Interviewer: The target is Bud32 from Verrucomicrobiota, a component of the tRNA A-37 threonylcarbamoyl transferase, and the binder is a 121-residue nanobody.

The target sequence, possibly one domain of the protein, is: MRDVKDTLRSLVRIGYDGRVWKTFRGPKADERFANEVRILRHLEERGCPFVPRLLESEPDQLRIVTSNCGQRVEHLSEDRAKQIFAELEAYGVRHDDAEVRNITYRASDGRFCVIDFEFATLLDGPST

The starting nanobody is: QVQLVESGGGLVQAGGSLRLSCAASGFTSSIKATYWYRQAPGKEREWVAAIISINGSTRYADSVKGRFTISRDNAKNTVYLQMNSLKPEDTAVYYCNVIALDPSGRARSYWGQGTQVTVSA

The predicted pose of the binder on its target:
């Protein structure tokens, strides 16, 4: 295991097989875990190709295992980032933390990806 | 007012074909994506197929790949689901789901009322 992020809100590690392990902790960790699982399942159901696939969900540990979407981009124009998050909305999800830090580059297919859905909203759900 | 109307459902024998239609009105040219879902008796609703307006990309659930084809007629603002080699397991109510911009430019999700497909052995 290799640590990628270790904050008050989450621990992110990469396994030797390249899978991403995310543990939710701190304030509202259970709600943030449940929301990310719900959003990732929705996006997979709709066939969104530029988000992590949910491989395992461990509610007792507030931990998920996902596919690897590459490393966060260092530089991306605001207009390009807006286009990527707008493309996500065609899959029924508004990110609600739509910042460049949540965009990665996946070298295997050369695609920009979106990560970190703990605050995201389903477009056909009730207003929050 | 926006409306989605599914049609083309019916009773068909296994191995047969049907073509479903989803006619959209009141949306203008702001539709971002169209999806087909289905719900069999006693089961949860499941995704079947998608067409993304921006790039024309199509996607299918594994259970229907090679048998179902989604397409769009922009002139009629209508999306089709061609269903070939139908199986009894395809029996369900089929729903059209559209992601489109509202008048304020925000993306919204819209659902039709559904059309019944019944495949007999």
């Amino acid at each position: 295991m290799r640590d990628v992020k270790d904050t008050l809100r989450s621990l992110v590690r990469i396994g030797y097989d390249g899978r991403v392990w995310k543990t939710f902790r701190g304030p509202k960790a259970d709600e943030r875990f449940a929301n990310e699982v719900r959003i990732l399942r929705h996006l997979e159901e709709r066939g969104c190709p530029f988000v992590p696939r949910l491989l395992e969900s461990e509610p007792d540990q507030l931990r998920i295992v996902t596919s690897n979407c590459g490393q966060r981009v260092e530089h991306l124009s605001e207009d390009r980032a807006k286009q990527i998050f707008a493309e996500l909305e065609a899959y029924g999800v508004r990110h609600d933390d739509a910042e460049v830090r949540n965009i990665t580059y996946r070298a295997s297919d050369g695609r920009f990806c979106v990560i970190d859905f703990e605050f995201a909203t389903l477009l056909d759900g009730p207003s929050t | 007012q926006v409306q989605l109307v599914e049609s083309g459902g019916g009773l068909v024998q296994a191995g047969g074909s049907l073509r479903l239609s989803c006619a959209a009105s009141g949306f203008t040219s702001s539709i971002k994506a169209t999806y087909w879902y289905r719900q069999a008796p006693g089961k949860e609703r499941e995704w079947v197929a998608a067409i993304i307006s921006i790039n024309g990309s199509t996607r299918y659930a594994d259970s229907v790949k090679g048998r179902f084809t989604i397409s769009r007629d922009n002139a009629k603002n209508t999306v089709y689901l061609q269903m070939n080699s139908l199986k009894p397991e395809d029996t369900a109510v089929y729903y059209c789901n559209v992601i489109a911009l509202d008048p304020s430019g925000r993306a919204r999700s819209y659902w039709g009322q559904g059309t019944q497909v019944t495949v007999s052995a």

Where does it sit?

Designer: On a patch of helices and adjoining loops. All structures and binding effects here are computed, not measured. Numbering runs sequentially along each chain, without an antibody scheme.

In the binder's CDR1, Lys32 and Ala33 rest on target Ala90, and Tyr35 hydrogen-bonds to that alanine's backbone. Framework Tyr37 and Trp47 meet target Glu45 and Arg46. In CDR2, Ile52 touches target Tyr91 and Arg59 bonds to the target's Gly47 backbone. CDR3 reaches target Arg46, Ala90 and Asp124.

Interviewer: Say whether I52V raises binding.

Designer: It doesn't; it lowers predicted binding. Ile52 lies against the ring of target Tyr91, and with valine the binder has no reliable placement. Valine is one carbon smaller and may fill that space less well. The starting design remains the baseline.

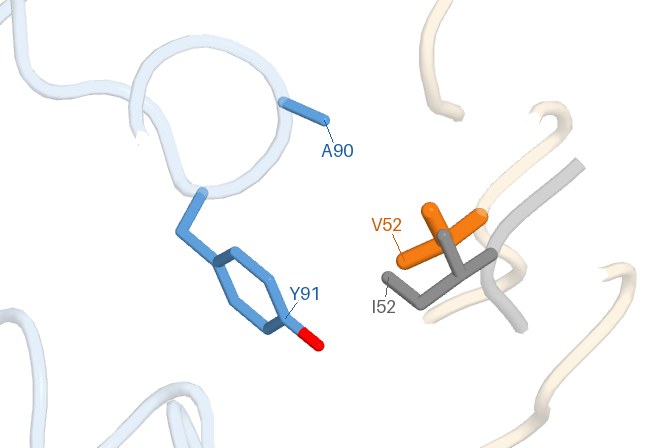
I52V near target Ala90 and Tyr91, with the old side chain in gray, the new one in orange and target residues in blue. The close-ups each come from a single predicted structure, whose polar contacts are dashed; the description keeps to bonds found in a majority of the models.

Interviewer: Would you keep the design with K32L and L101K, or drop it?

Designer: Keep it; predicted binding improves, so it becomes the baseline. Leu32 covers target Glu89 and Ala90 as the lysine did. In CDR3, Leu101 has no stable partner, whereas Lys101 forms a salt bridge with Glu89.

The binder also shifts, bringing its Ile54 to target Glu87 and its Arg106 to target Arg94, while its Asn97 loses a hydrogen bond to target Arg46. The new charge pair plausibly helps, but the substitutions can't be credited separately.

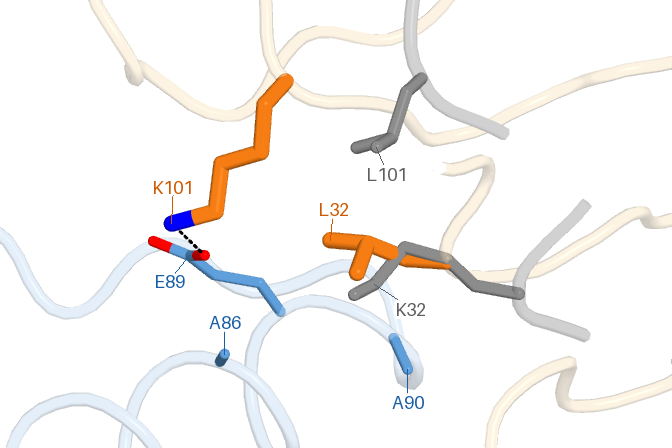
K32L and L101K with target Ala86, Glu89 and Ala90.

Interviewer: Would R59F with K101Y be a gain or a loss for binding?

Designer: A predicted loss. In the baseline, Arg59 hydrogen-bonds to the target's Arg46 backbone and Tyr91, while Lys101 pairs with target Glu89. With both charges replaced by rings, the binder sits differently: Phe59 lies on target Ala86 and Glu89, and Tyr101 bonds to the Arg46 backbone. The original polar contacts may help set its orientation.

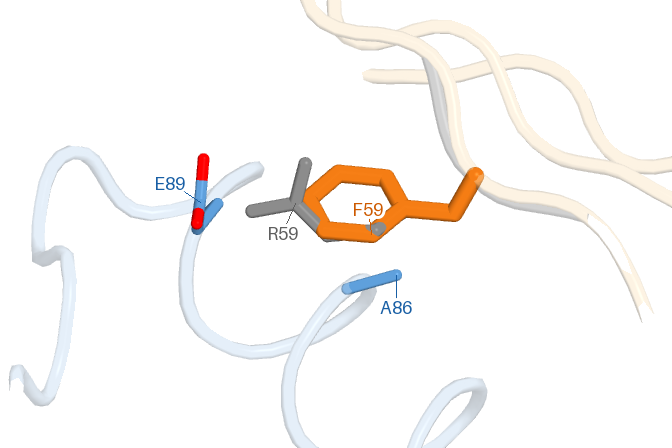
R59F near target Ala86 and Glu89, with the old binder laid onto the new pose.

Interviewer: Tighter or looser binding after L32I and R106Q?

Designer: Much looser, by prediction. Ile32 keeps target Ala90 but leaves Glu89. In CDR3, Gln106 still lies against target Arg94, but lacks the arginine's salt bridge to target Asp96. Framework Trp47 and Trp111 also lose contact with target Glu45 and Asp124, respectively. The bridge may be worth more than relief from having two arginines close together, though branched Ile32 could share the blame.

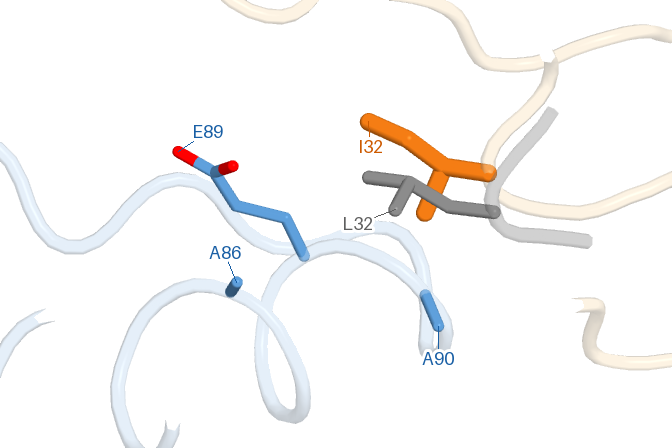
L32I beside target Ala86, Glu89 and Ala90.

Interviewer: Is the effect of I99E on affinity positive, negative, or null?

Designer: Strongly negative in the prediction. Ile99, in CDR3, makes a hydrophobic contact with target Leu123, and the glutamate design finds no dependable pose. A carboxylate there probably has to shed water without a compensating partner, and target Glu89 may repel it.

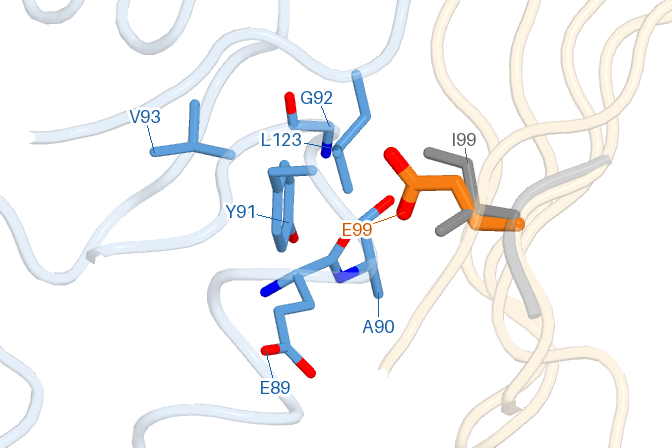
I99E laid onto the earlier design's pose, near target Glu89, Ala90 and Leu123.

Interviewer: If we introduce N55S, S57E and K101L, should we expect the binder to improve?

Designer: No, expect a steep decline. CDR2 positions 55 and 57 have no lasting target contact before or after. Leu101 gives up the salt bridge to target Glu89, and binder Arg106 and Ala107 both let go of target Arg94. Contacts regained with target Arg46 and Asp124 don't compensate. Lys101 may hold this stretch of CDR3 in place, although it isn't changed alone.

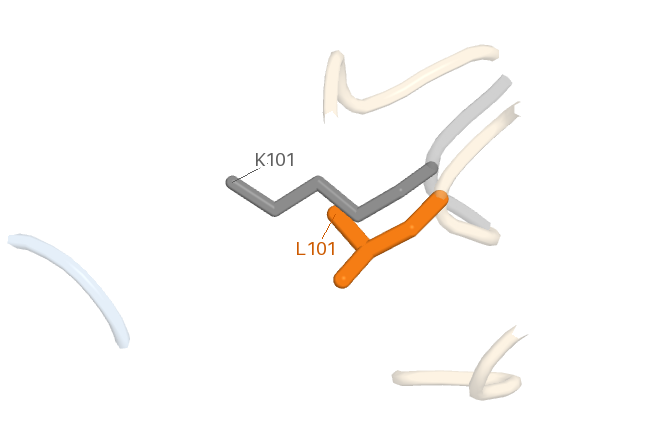
K101L, with the old binder laid onto the new pose and no target residue close enough to draw.

Interviewer: Say whether Y35F, R59T and K101A together raise binding.

Designer: They don't; predicted binding falls sharply, and the placement becomes uncertain. Phenylalanine lacks the hydroxyl that bonds to the target's Ala90 backbone, threonine lacks arginine's reach toward target Arg46 and Tyr91, and alanine can't pair with target Glu89. Removing these polar anchors together probably leaves too little to position the binder.

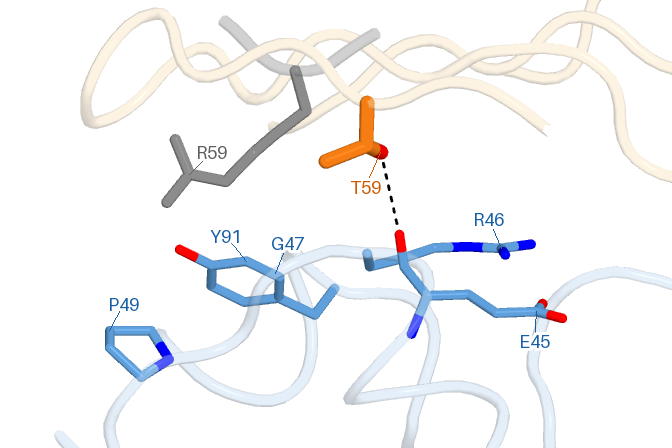
R59T with target Glu45, Arg46, Gly47, Pro49 and Tyr91.

Interviewer: Would you keep R59W on its own, or drop it?

Designer: Drop it; modelled binding suffers badly. No convincing pose replaces the one where Arg59 links the target's Arg46 backbone and Tyr91. Bulk alone seems insufficient here: a rigid indole can't copy a flexible chain tipped with several hydrogen-bond donors.

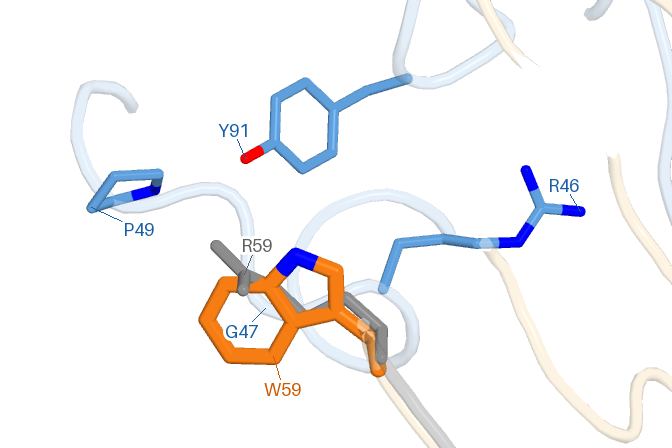
R59W with target Arg46, Gly47, Pro49 and Tyr91.

Interviewer: Would I52F, I99E and A107G be a gain or a loss?

Designer: A large predicted loss. In the baseline, Ile52 touches target Ala90, Ile99 touches target Leu123, and the Ala107 backbone bonds to target Arg94. This design docks differently. Phe52 spreads over target Ala86, Glu89 and Ala90, Glu99 engages target Tyr91 and Arg111, and Gly107 bonds to the target's Gly47 backbone. Even with a new salt bridge to Arg111, that arrangement apparently doesn't repay what is lost.

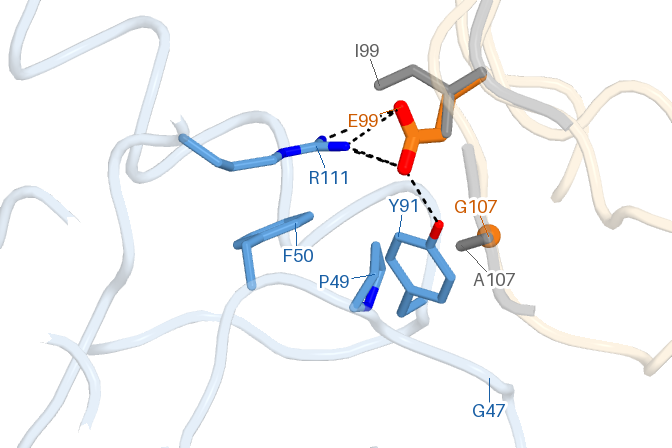
I99E and A107G near target Gly47, Tyr91 and Arg111, with the old binder laid onto the new pose.

Interviewer: Tighter or looser after Y35W, I52L and R59N?

Designer: Neither, really, as predicted, so the baseline stays. Trp35 preserves the hydrogen bond to the target's Ala90 backbone and adds packing against Arg46 and Tyr91. Leu52 meets target Tyr91 instead of Ala90, while the short Asn59 only grazes the arginine's former partners. Extra packing may offset the lost hydrogen bonds, so Arg59 seems replaceable in some contexts.

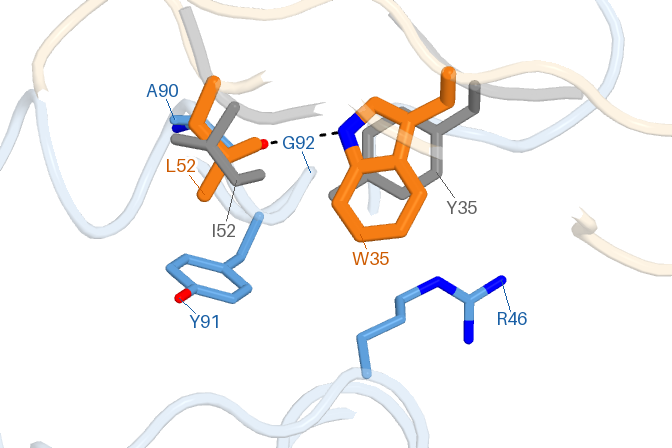
Y35W and I52L with target Arg46, Ala90, Tyr91 and Gly92.

Interviewer: Is the effect of I99Y, R106G and S109T positive, negative, or null?

Designer: Very negative for computed affinity, with no settled pose. All three are in CDR3. Ile99 and Ser109 both touch target Leu123, and the serine bonds to its backbone, so larger side chains may crowd that spot. Glycine removes the salt bridge to target Asp96 and may loosen the loop. Any of these could be responsible.

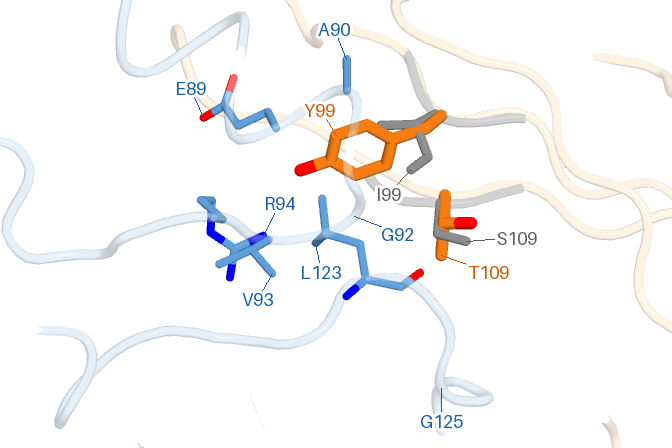
I99Y and S109T laid onto the earlier design's pose, near target Glu89, Arg94 and Leu123.

Interviewer: If we introduce N55D, P103S and R108Q, should we expect improvement?

Designer: Yes, improvement is expected, and all three join the baseline. Position 55 in CDR2 and positions 103 and 108 in CDR3 make no persistent target contact in either form, so contacts don't explain the gain. Lower positive charge or altered loop flexibility might contribute.

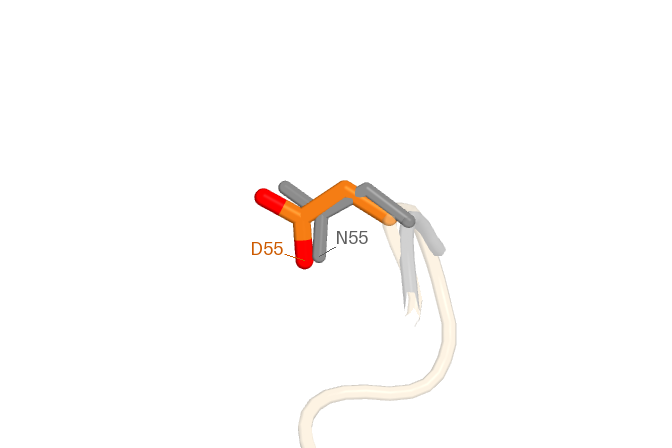
N55D, with no target residue close enough to draw.

Interviewer: Say whether Y35W, R59Q and S109D raise binding.

Designer: They don't; they greatly lower predicted binding, leaving no trustworthy pose. In the baseline, all three positions hydrogen-bond to target backbone: Tyr35 at Ala90, Arg59 at Arg46 and Gly47, and Ser109 at Leu123. Trp35 with an amide at 59 is tolerated in an earlier design, which casts suspicion on Asp109, a negative charge near target Asp124, without proving the case.

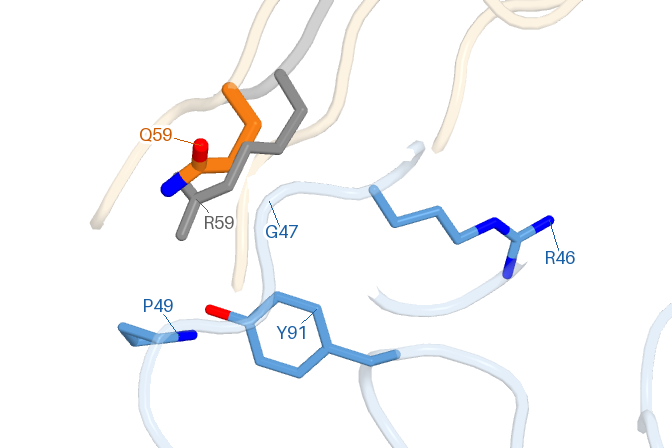
R59Q with target Arg46, Gly47, Pro49 and Tyr91.

Interviewer: Would you keep Y35R or drop it?

Designer: Keep it; computed binding improves, making this the baseline. This CDR1 side chain trades its bond to the target's Ala90 backbone for one to the Leu123 backbone, plus a salt bridge with Asp124. Binder Tyr37 now bonds to Asp124 too, and binder Ile99 gains target Glu89, though binder Ile52 leaves target Tyr91. Engaging the acidic loop apparently outweighs sitting near the positive target Arg46.

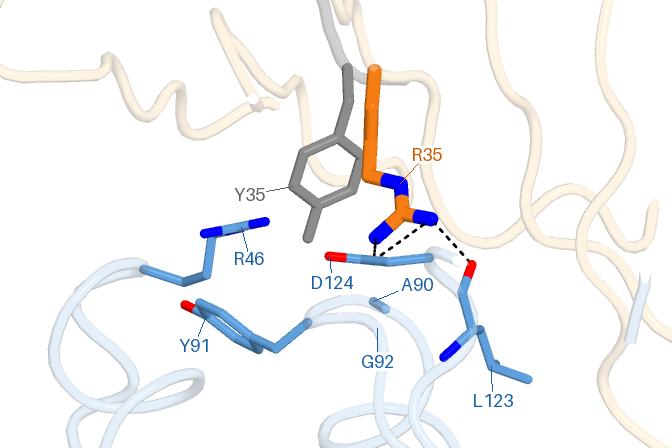
Y35R with target Arg46, Ala90, Leu123 and Asp124.

Interviewer: Would R35Y with D55S be a gain or a loss?

Designer: A large loss in modelled binding. Tyr35 returns to the target's Ala90 backbone, abandoning Leu123 and Asp124, and binder Ile99 slips off target Glu89. Ser55, like the aspartate, has no regular partner. This supports the value of Arg35, but the drop exceeds the earlier gain, so Asp55 may matter indirectly.

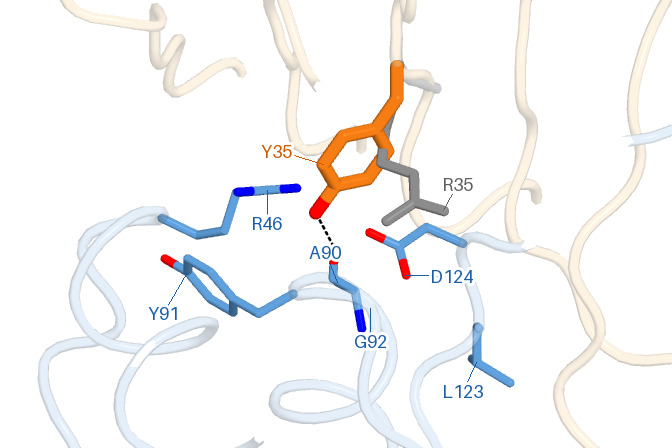
R35Y with target Arg46, Ala90, Leu123 and Asp124.

Interviewer: Tighter or looser after R59Y, I99V and R106K?

Designer: Far looser in the prediction, and without a clear placement. Tyrosine probably can't reproduce the bonds from Arg59 to target Arg46 and Tyr91. Valine offers less surface to target Glu89 and Leu123. Lysine keeps the charge for target Asp96, but lacks arginine's flat end for lying against target Arg94. Their separate costs are unknown.

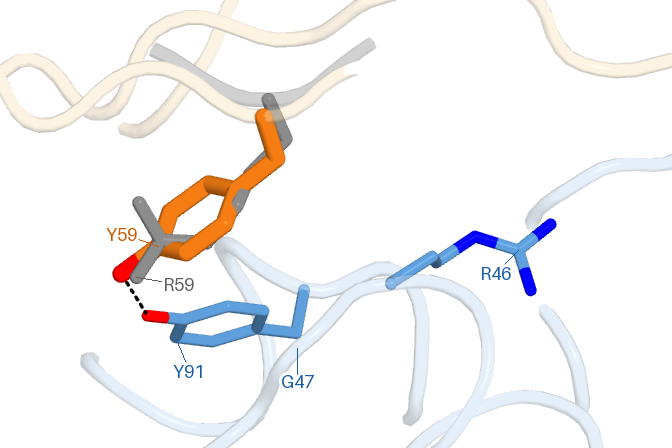
R59Y with target Arg46, Gly47 and Tyr91.

Interviewer: Is the effect of I54Q on affinity positive, negative, or null?

Designer: Essentially null, as computed. Ile54 in CDR2 only brushes target Glu87, while glutamine rests against it more fully. A polar contact at the rim may offer little over contact with water. The baseline keeps isoleucine.

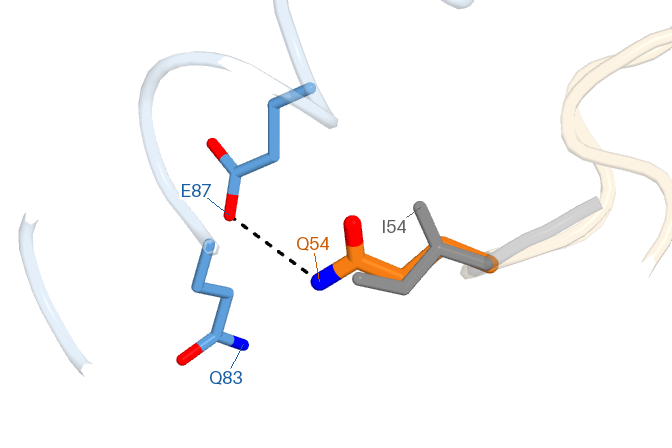
I54Q beside target Gln83 and Glu87.

Interviewer: Which design comes out best overall?

Designer: The one carrying K32L, Y35R, N55D, L101K, P103S and R108Q. Its predicted binding is far better than the starting design's, and its interface is modelled with confidence.

Its sequence is: QVQLVESGGGLVQAGGSLRLSCAASGFTSSILATRWYRQAPGKEREWVAAIISIDGSTRYADSVKGRFTISRDNAKNTVYLQMNSLKPEDTAVYYCNVIAKDSSGRAQSYWGQGTQVTVSA

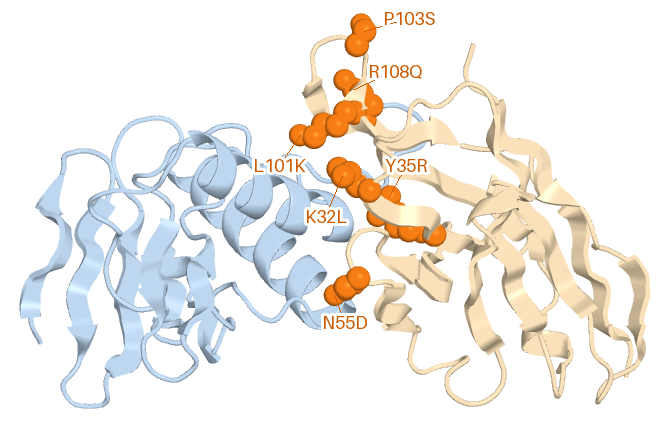
The whole final complex, with the target in pale blue, the binder in pale orange and side chains that differ from the start as orange spheres.

Interviewer: What does this target want from a binder?

Designer: The predictions favor long, positive side chains facing the target's acids: Arg35 for Asp124, Lys101 for Glu89 and Arg106 for Asp96. Of those, only Arg35 is supported by a single substitution. Placement seems to matter more than total charge, since a design with less positive charge away from the contacts improves.

They also favor hydrogen bonds to target backbone, from Arg59 to Arg46 and from the small Ser109 to Leu123. Aliphatic side chains supply the packing, with Leu32, Ala33 and Ile52 around target Ala90, and Ile99 against target Glu89 and Leu123. Framework aromatics flank them, Trp47 on target Arg46, and Tyr37 and Trp111 on the target's Asp124 loop.

The predictions argue against an aromatic ring at binder position 59, glutamate at 99 and valine at 52, and against combinations that remove the CDR3 salt bridges or replace Ser109.